Supplementary Note: Sequential Substitutions in a Nanobody Modelled against an Archaeal PIN Domain-Containing Protein

The target was a PIN domain-containing protein from Archaea, and the binder was a nanobody of 118 residues. Everything below, structures and outcomes alike, was computed; nothing was measured in an assay.

Target sequence: MIEFVLDSYAIIEFLKGNKKFEKYFDEGKSVTTKLQMAEVYFNVLRDFGELMAEYDYDSLIGFEHPLSDETIKGAMRKRLELKQKGKDISYADAIGYQLSLDLKAKFITGDNEFRDLENVIFIK
Starting nanobody sequence: EVQLVESGGGLVQPGGSLRLSCAASGYPFKHYNYGWYRQAPGKGREFVAAITYTGITLYADSVKGRFTISRDNSKNTVYLQMNSLRAEDTAVYYCAAQLFLVGGPIYWGQGTQVTVSS

Structure prediction before any mutation:
């Protein structure tokens, strides 16, 4: 059963050796989306080059959860709602968060904008 | 708990072959990448080969064409076929499991000695 949705920050901190995130990288319990994968790919590409980015992206494919149109639309409605409350979250984070709500899984993030929201495990 | 146990090391003459095996237990094997590293006396541990969970391989230049990494996910085992061995291949060979090649935690085996000499 899926328990966690990982934002890009969580994955990048795991790469940096931050032990606080290690327990959330559990095969079969954790997922992410293509949008988070794109952000991680960019970070690895920038810092380590194309060959390493290709290899580590292949590892991320095992964590990918597909995105439905319903999740995408729900995420954009959620992003608008949060913007109206003074929160400025990215498209990728809105989609990851909405996916976590749809799956009844926890959204693992280090972004302060999510600190007070339901269904979030905030780790910095 | 995660365990990696290497086997297949030994003494071999230059030009000979060995096949190393690494049996893994205690963690998700589907999404982990496996690698082989080696450490000669007085030197740091150096990369030899890696294989992703989907079967994409990477080799150090010094072993390319002579070594082949493979995996059998049904047996939770990774292999290193070493051909055309040279004296400079002498080292302790370590199996490793890691989610990403560029960082994050690495789980290490105990190592197996490979000695190439006349």
């Amino acid at each position: 059963m899926i328990e966690f949705v990982l934002d890009s920050y969580a994955i990048i901190e795991f790469l940096k050796g931050n032990k606080k995130f290690e327990k959330y990288f559990d095969e079969g319990k954790s997922v992410t989306t293509k949008l988070q994968m794109a952000e991680v790919y960019f970070n690895v590409l920038r810092d380590f080059g194309e060959l390493m980015a290709e290899y580590d992206y292949d590892s991320l494919i095992g964590f990918e959860h597909p995105l439905s149109d319903e999740t995408i639309k729900g995420a954009m409605r959620k992003r608008l709602e949060l913007k109206q409350k003074g929160k400025d979250i990215s498209y990728a984070d809105a989609i990851g968060y909405q996916l976590s709500l749809d799956l009844k899984a926890k959204f693992i993030t280090g972004d302060n904008e999510f600190r007070d929201l339901e269904n979030v495990i905030f780790i910095k | 708990e995660v365990q990696l146990v290497e086997s297949g090391g030994g003494l071999v003459q230059p030009g000979g072959s060995l096949r190393l095996s690494c049996a893994a237990s205690g963690y998700p094997f589907k999404h982990y990448n496996y690698g082989w590293y080696r450490q000669a006396p007085g030197k740091g541990r150096e990369f030899v080969a890696a294989i992703t969970y989907t079967g994409i391989t990477l080799y150090a230049d010094s072993v390319k064409g002579r070594f082949t990494i493979s995996r059998d996910n049904s047996k939770n085992t990774v292999y290193l076929q070493m051909n055309s061995l040279r004296a400079e291949d002498t080292a302790v060979y370590y199996c490793a499991a890691q989610l990403f090649l560029v960082g994050g935690p690495i789980y290490w085996g105990q190592g197996t000695q490979v000695t190439v000499s006349s």

Residues are numbered sequentially along each chain, not by an antibody scheme. In the starting model, all three binding loops (CDRs) touched the target. In CDR3, Leu99 and Phe100 lay among target residues that included Phe14 and Phe63, while Val102 reached Leu15, Val44, Phe48 and Met52. CDR2 covered target Tyr55 and Asp58, and CDR1 sat near Glu27, Ser59 and Gly62. Each round below applied its substitutions to the best design so far, called the template.

Round 1. The substitutions were His31 to Asn, Thr52 to Glu, Tyr53 to Leu and Leu58 to Phe. The variant was expected to be a much weaker binder, and the template stayed as it was. His31 had bonded to Glu27 and Gly62, Thr52 had hydrogen-bonded to Asp58, Tyr53 had touched Gly62 and Leu58 had rested on Tyr55. The model found no reliable placement for the replacements. Glu52 may have been repelled by Asp58, also negative, but the four changes cannot be separated.

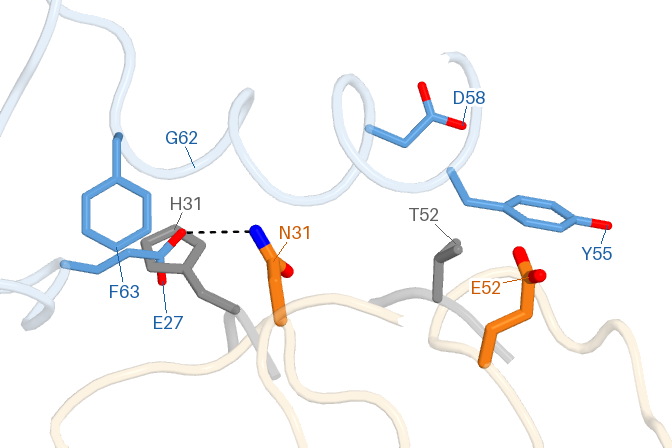
Close-up of His31 to Asn and Thr52 to Glu, with the old side chains gray, the new ones orange and target residues Glu27, Tyr55, Asp58, Gly62 and Phe63 blue. In every panel, a dashed line is a polar contact in that particular model; some don't hold up in repeat predictions, and the text doesn't count them.

Round 2. Lys30 to Arg, Asn33 to Arg, Thr57 to Asn and Leu99 to Tyr were introduced together. The set greatly underperformed the template in silico and was dropped. Lys30 had only grazed target Glu27, but Asn33 had hydrogen-bonded to Ser59, the Thr57 backbone to Tyr55, and Leu99 had sat against Phe14, Phe25 and Phe63. None of the new residues could be placed dependably. Arg33, larger and charged, was perhaps a poor stand-in for a small polar partner of Ser59.

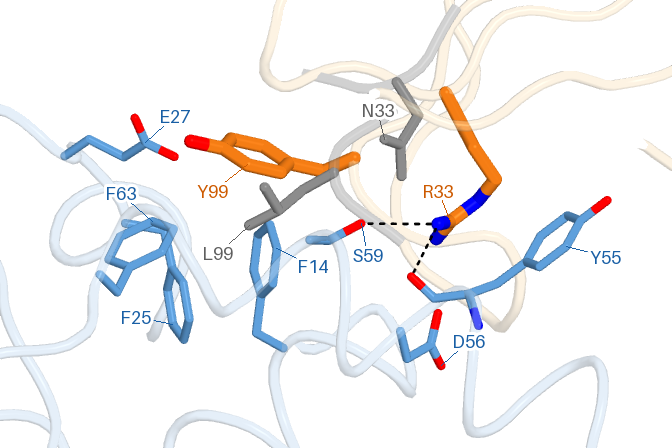
Close-up of Leu99 to Tyr and Asn33 to Arg, with target residues Phe14, Phe25, Glu27, Tyr55, Asp56, Ser59 and Phe63.

Round 3. This variant carried Tyr53 to Gln, Leu99 to Arg, Leu101 to Phe and Gly104 to Arg. It was a poorer predicted binder, so the template was retained. Leu99 had contacted three target phenylalanines, Leu101 had covered Tyr55 and bonded to Asp56 through its backbone, and the Gly104 backbone had paired with that of Leu15. The new contacts were too uncertain to read. A likely contributor was Arg99, whose charge suits a greasy setting badly.

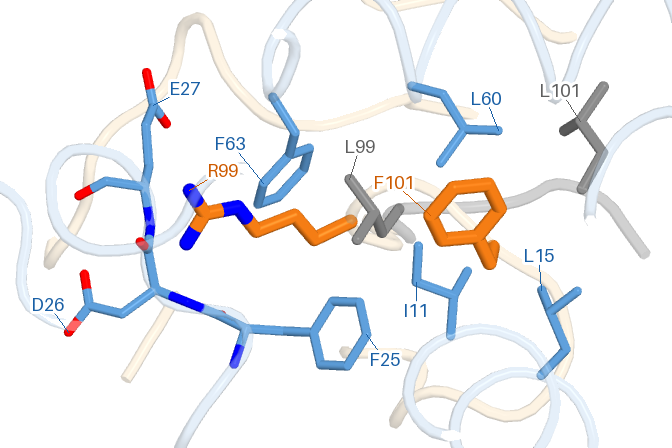
Close-up of Leu101 to Phe and Leu99 to Arg, the variant laid onto the earlier design's pose, with target residues Ile11, Leu15, Phe25, Asp26, Glu27, Leu60 and Phe63.

Round 4. Tyr53 to Phe, Leu58 to Tyr, Leu101 to Asp and Gly103 to Ile were combined. They were predicted to impair binding severely, and the template did not change. Tyr53 had touched Gly62, Leu58 and Leu101 had both lain on Tyr55, and Gly103 had come only marginally near Leu15. No trustworthy interface emerged for the variant. Asp101 would have brought negative charge close to the target's own Asp56, a plausible but unisolated cause.

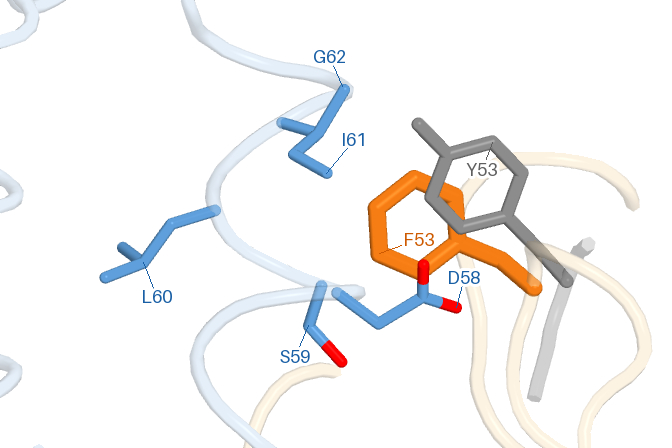
Close-up of Tyr53 to Phe, the variant laid onto the earlier design's pose, with target residues Asp58, Ser59, Leu60, Ile61 and Gly62.

Round 5. Gly103 to Leu was tested alone. The predicted effect was strongly negative, and the substitution was not kept. Gly103 had made only slight contact with target Leu15, so little direct interaction was at stake. The model could not position Leu103 with any certainty. Since this was the only change, the loss belongs to it; a bulky side chain where there had been none may have been hard to accommodate.

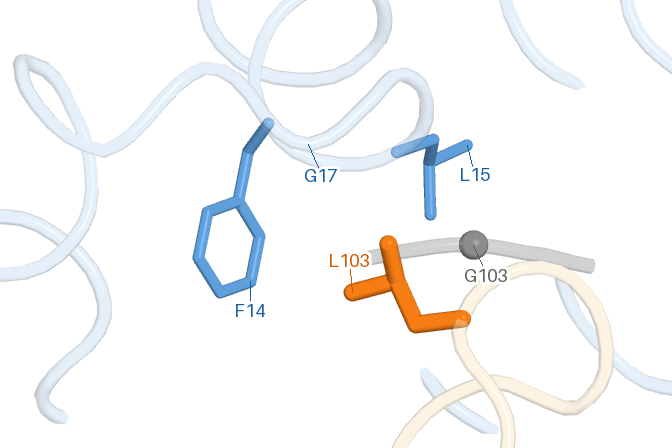
Close-up of Gly103 to Leu, with target residues Phe14, Leu15 and Gly17.

Round 6. Tyr53 to Arg was the sole substitution. It was predicted to improve binding, and the variant became the new template. Tyr53 had rested on Gly62; Arg53 instead lay against Asp58 and hydrogen-bonded to its backbone. There was a price nearby, as Thr52 lost its contacts with Tyr55 and Asp58, and Thr57 its backbone bond to Tyr55. The gain probably reflects a positive side chain placed beside a negative one.

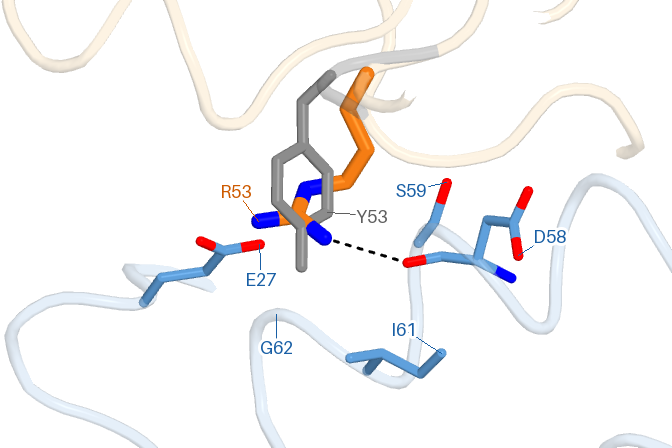
Close-up of Tyr53 to Arg, with target residues Glu27, Asp58, Ser59, Ile61 and Gly62.

Round 7. Val102 to Leu was made by itself on the Arg53 template. The result was a far weaker predicted binder, and Val102 was kept. This valine had been enclosed by Leu15, Val44, Phe48, Met52 and Asp56, with a backbone hydrogen bond to Asp56. Leu102 had no dependable pose. Both side chains are greasy, so polarity does not explain the drop; the slightly larger size may have been awkward in this particular template.

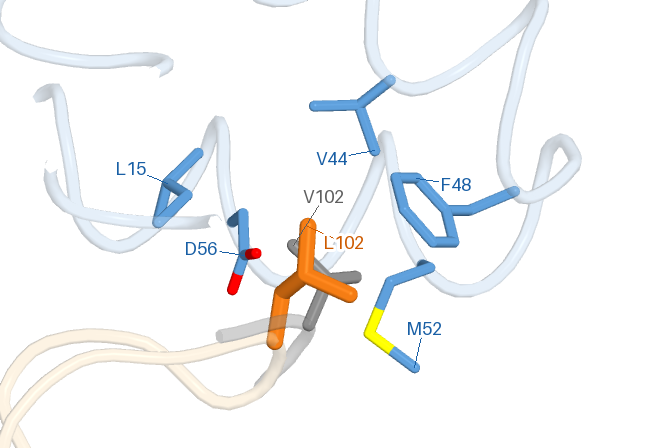
Close-up of Val102 to Leu, with target residues Leu15, Val44, Phe48, Met52 and Asp56.

Round 8. Leu101 to Phe and Gly103 to Ala were paired. The pair was expected to bind much more weakly than the template, which was left in place. Leu101 had lain on Tyr55 and held Asp56 through its backbone, while Gly103 had scarcely met Leu15. With neither new residue placed reliably, the contacts do not explain the result, nor do they show which change was responsible.

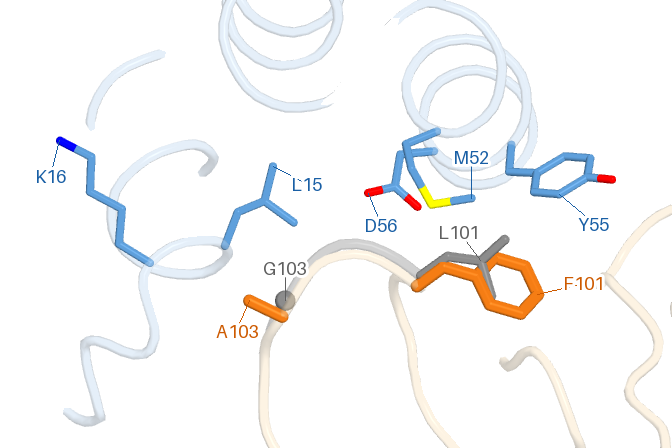
Close-up of Leu101 to Phe and Gly103 to Ala, with target residues Leu15, Lys16, Met52, Tyr55 and Asp56.

Round 9. The substitutions were Tyr27 to Ile and Pro105 to Asp. In silico the variant fell far behind the template and was discarded. Tyr27 had touched target Gly28, and Pro105 had sat against Phe14 and Glu22. Neither replacement settled into a credible position. Asp105 would have put a negative charge near negative Glu22, which may have been unfavorable, though the share of Ile27 is unknown.

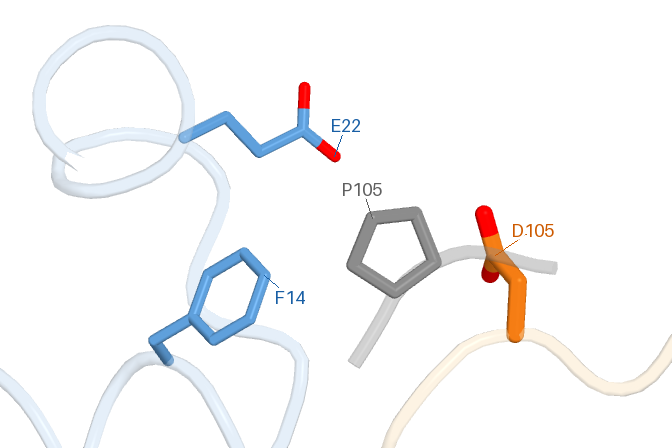
Close-up of Pro105 to Asp, with target residues Phe14 and Glu22.

Round 10. Leu58 to Tyr, Leu99 to Met, Leu101 to Phe and Gly103 to Leu were applied together. The variant was predicted to bind less well, and the template stood. This time the new contacts were visible. Tyr58 and Phe101 both reached Leu51 and Tyr55, and Leu103 met Phe14 and Leu15. Met99, however, exchanged Phe14 and Phe25 for Phe63, and Arg53 and Thr54 no longer lay against Asp58. Those losses may have mattered, but the contacts alone do not settle it.

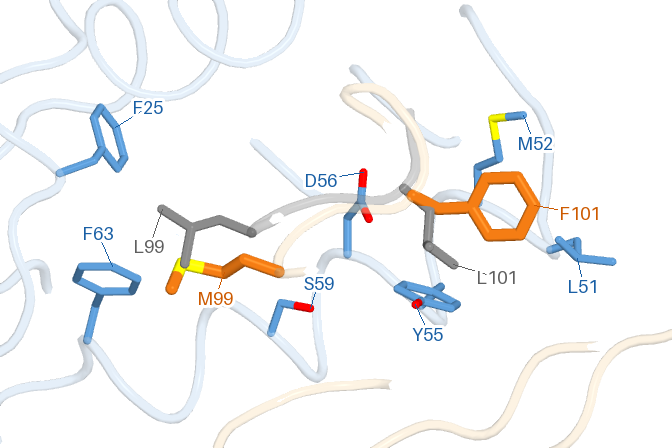
Close-up of Leu101 to Phe and Leu99 to Met, with target residues Phe25, Leu51, Met52, Tyr55, Asp56, Ser59 and Phe63.

Round 11. Thr54 to Ser was joined with Leu101 to Phe. Together they outperformed the template in silico and were both carried forward. Ser54 kept the hydrogen bond to Asp58, and Phe101 kept both the contact with Tyr55 and the backbone bond to Asp56. Arg53 gained a salt bridge with Asp58, while Ile56 lost Tyr55 and Gly104 lost its backbone pairing with Leu15. The added salt bridge, between opposite charges, is a reasonable explanation, but credit cannot be divided between the two changes.

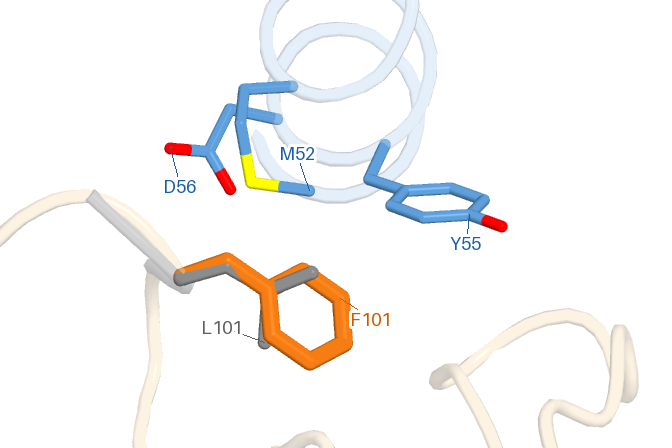
Close-up of Leu101 to Phe, with target residues Met52, Tyr55 and Asp56.

Round 12. His31 to Arg and Gly103 to Ala were introduced. The predicted effect was strongly negative, and neither was adopted. In this template His31 made only a fleeting contact with Gly62, and Gly103 a similar one with Leu15. No reliable pose was obtained for either replacement. An arginine near target Glu27 might have looked favorable on charge, so the contacts leave this drop unexplained.

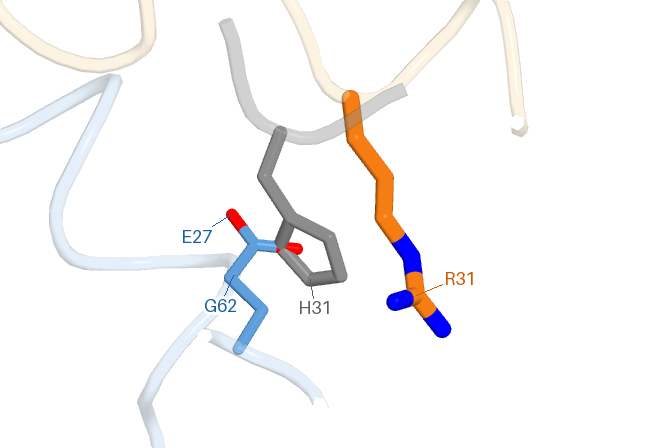
Close-up of His31 to Arg, with target residues Glu27 and Gly62.

Round 13. Ser54 to Gly, Leu58 to Phe, Phe100 to Met and Gly104 to Phe formed the set. It was a much poorer predicted binder than the template, which remained. Ser54 had hydrogen-bonded to Asp58, Leu58 had covered Tyr55, and Phe100 had been surrounded by Phe14, Leu15, Phe25, Leu60 and Phe63, among others. The variant's interface could not be resolved. Gly54 has no hydroxyl to keep the Asp58 bond, one probable weakness among four changes.

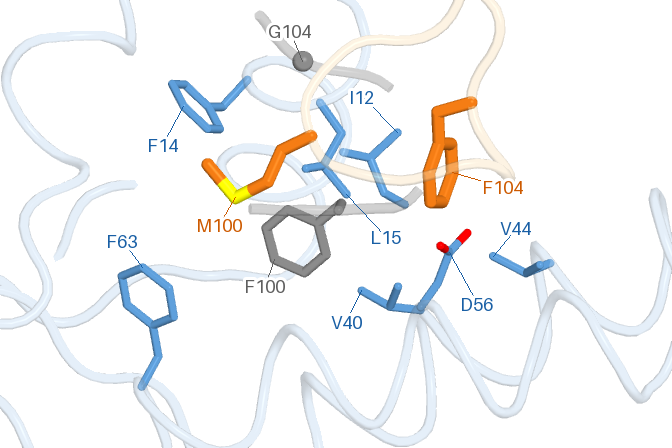
Close-up of Phe100 to Met and Gly104 to Phe, with target residues Ile12, Phe14, Leu15, Val40, Val44, Asp56 and Phe63.

Round 14. Leu58 to Ser, Leu99 to Tyr, Phe101 to Tyr and Pro105 to Leu were tried at once. Binding was predicted to suffer badly, and the template was unchanged. Leu58 and Phe101 had both lain on Tyr55, the backbones of residues 99 and 101 had bonded to Ser59 and Asp56, and Pro105 had touched Phe14 and Glu22. The replacements had no firm placement. Small, polar Ser58 would offer Tyr55 less greasy surface, which may have contributed.

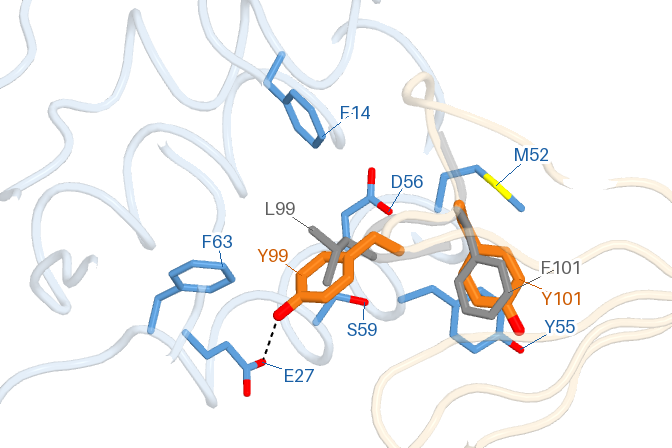
Close-up of Leu99 to Tyr and Phe101 to Tyr, with target residues Phe14, Glu27, Met52, Tyr55, Asp56, Ser59 and Phe63.

Round 15. The changes were Asn33 to His, Thr52 to Arg, Leu99 to Phe and Val102 to Leu. This combination was expected to be a far weaker binder and was set aside. Asn33 had bonded to Ser59, Thr52 had merely brushed Asp58, and Val102 had filled the space beside Leu15, Val44, Phe48 and Met52. The model offered no secure view of the new contacts. Leu102 had already done poorly alone in round 7, so it may have contributed here.

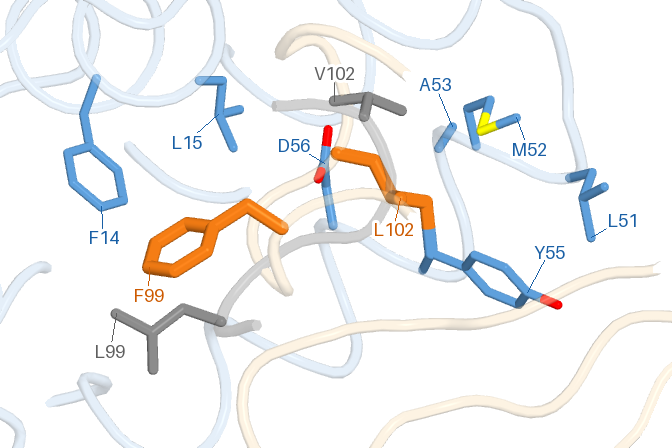
Close-up of Val102 to Leu and Leu99 to Phe, with target residues Phe14, Leu15, Leu51, Met52, Ala53, Tyr55 and Asp56.

Round 16. Leu99 to Thr and Phe100 to Leu were combined. The variant greatly underperformed in silico, leaving the template in force. Leu99 had held Ser59 through its backbone, and Phe100 had been in broad contact with Phe14, Leu15, Phe25, Asp56, Ser59, Leu60 and Phe63. Neither new side chain was modelled dependably. Leu100 lacks the aromatic ring that had filled this greasy site, a probable but unisolated cause.

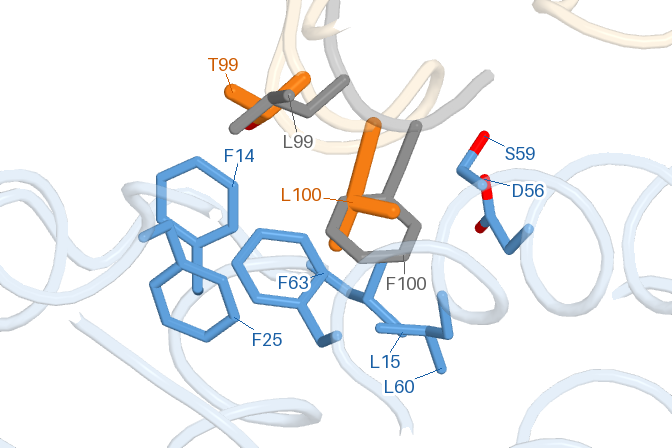
Close-up of Phe100 to Leu and Leu99 to Thr, with target residues Phe14, Leu15, Phe25, Asp56, Ser59, Leu60 and Phe63.

Round 17. Ile106 to Leu was examined alone. It was predicted to impair binding markedly, so Ile106 stayed. Ile106 had made no lasting contact with the target, and Leu106 only skimmed Phe14, Lys19 and Glu22. Elsewhere, Arg53 moved its salt bridge from Asp58 to Glu27, the Gly103 backbone paired with that of Leu15, and Tyr107 bonded to Glu22. With gains and losses both present, the contacts do not account for so large a drop.

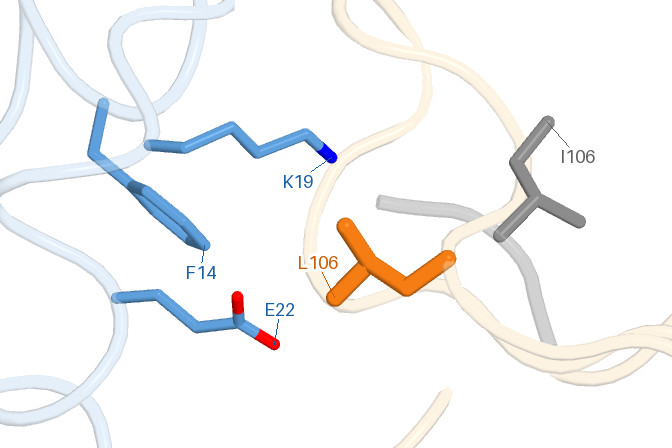
Close-up of Ile106 to Leu, with target residues Phe14, Lys19 and Glu22.

Round 18. Thr52 to Ser, Val102 to Leu, Gly103 to Ala and Ile106 to Leu were made together. The variant was a better predicted binder and replaced the template. Ser52 contacted Tyr55 and hydrogen-bonded to Asp58, with a backbone bond to Tyr55 as well. Leu102 kept its greasy neighbors and its backbone bond to Asp56, Ala103 met Phe14, and Leu106 met Glu22. Arg53 lost its salt bridge with Asp58, and Pro105 its contact with Phe14. The fuller hold on Tyr55 may explain the gain. Leu102 and Leu106 had each failed alone, so the benefit appears to depend on the combination.

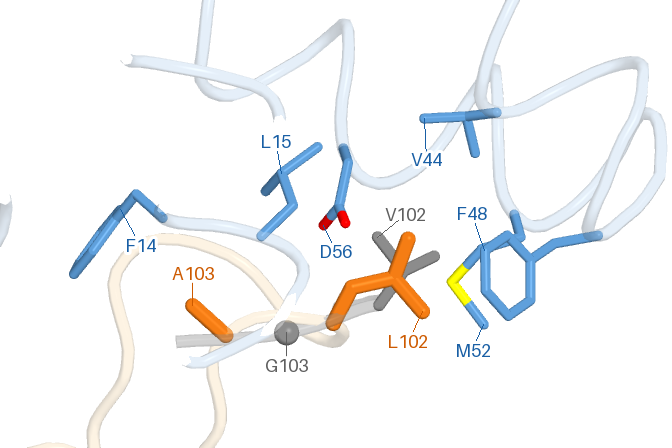
Close-up of Val102 to Leu and Gly103 to Ala, with target residues Phe14, Leu15, Val44, Phe48, Met52 and Asp56.

The product of round 18 was the best design overall, and it was predicted to be a far stronger binder than the starting nanobody.

Final nanobody sequence: EVQLVESGGGLVQPGGSLRLSCAASGYPFKHYNYGWYRQAPGKGREFVAAISRSGITLYADSVKGRFTISRDNSKNTVYLQMNSLRAEDTAVYYCAAQLFFLAGPLYWGQGTQVTVSS

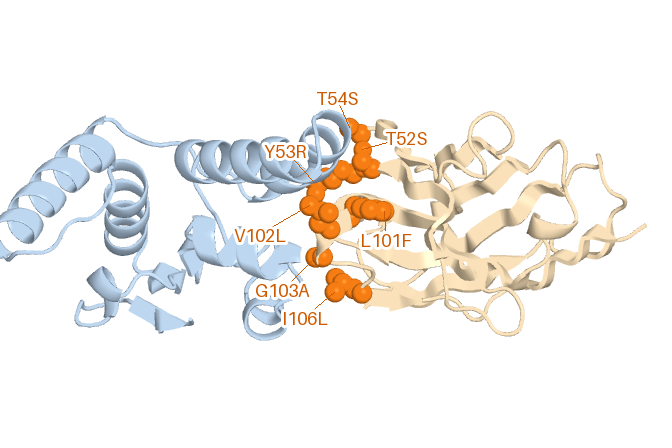
The whole final complex, with the target pale blue, the binder pale orange and the side chains that differ from the start shown as orange spheres.

What this target wants from a binder, as far as the predictions go, is a greasy CDR3 flanked by a polar, partly positive CDR2. At position 100 they favor phenylalanine, set among target Phe14, Phe25, Leu60 and Phe63; methionine and leucine appeared only in losing sets. Leucine is favored at 99, where every replacement tried sat in a losing set. Position 101 accepts phenylalanine beside Tyr55, although the same residue also featured in unsuccessful combinations. Position 102 needs a greasy side chain facing Leu15, Val44, Phe48 and Met52, with leucine favored only alongside the other round 18 changes.

In CDR2, arginine at 53 has the clearest support, since it was tested alone and can pair with target Asp58 or Glu27. Small hydroxyl side chains suit 52 and 54, near Asp58, and leucine suits 58, against Tyr55. In CDR1, asparagine at 33 is best left to bond with Ser59.

The predictions advise against leucine at 103, and suggest caution with negative charge near Asp56, Asp58 or Glu22 and with positive charge among the target's phenylalanines. Because most losing substitutions came in groups, these cautions are tentative. Changes at 102, 103 and 106 are best judged together, since their predicted effects depended on their surroundings.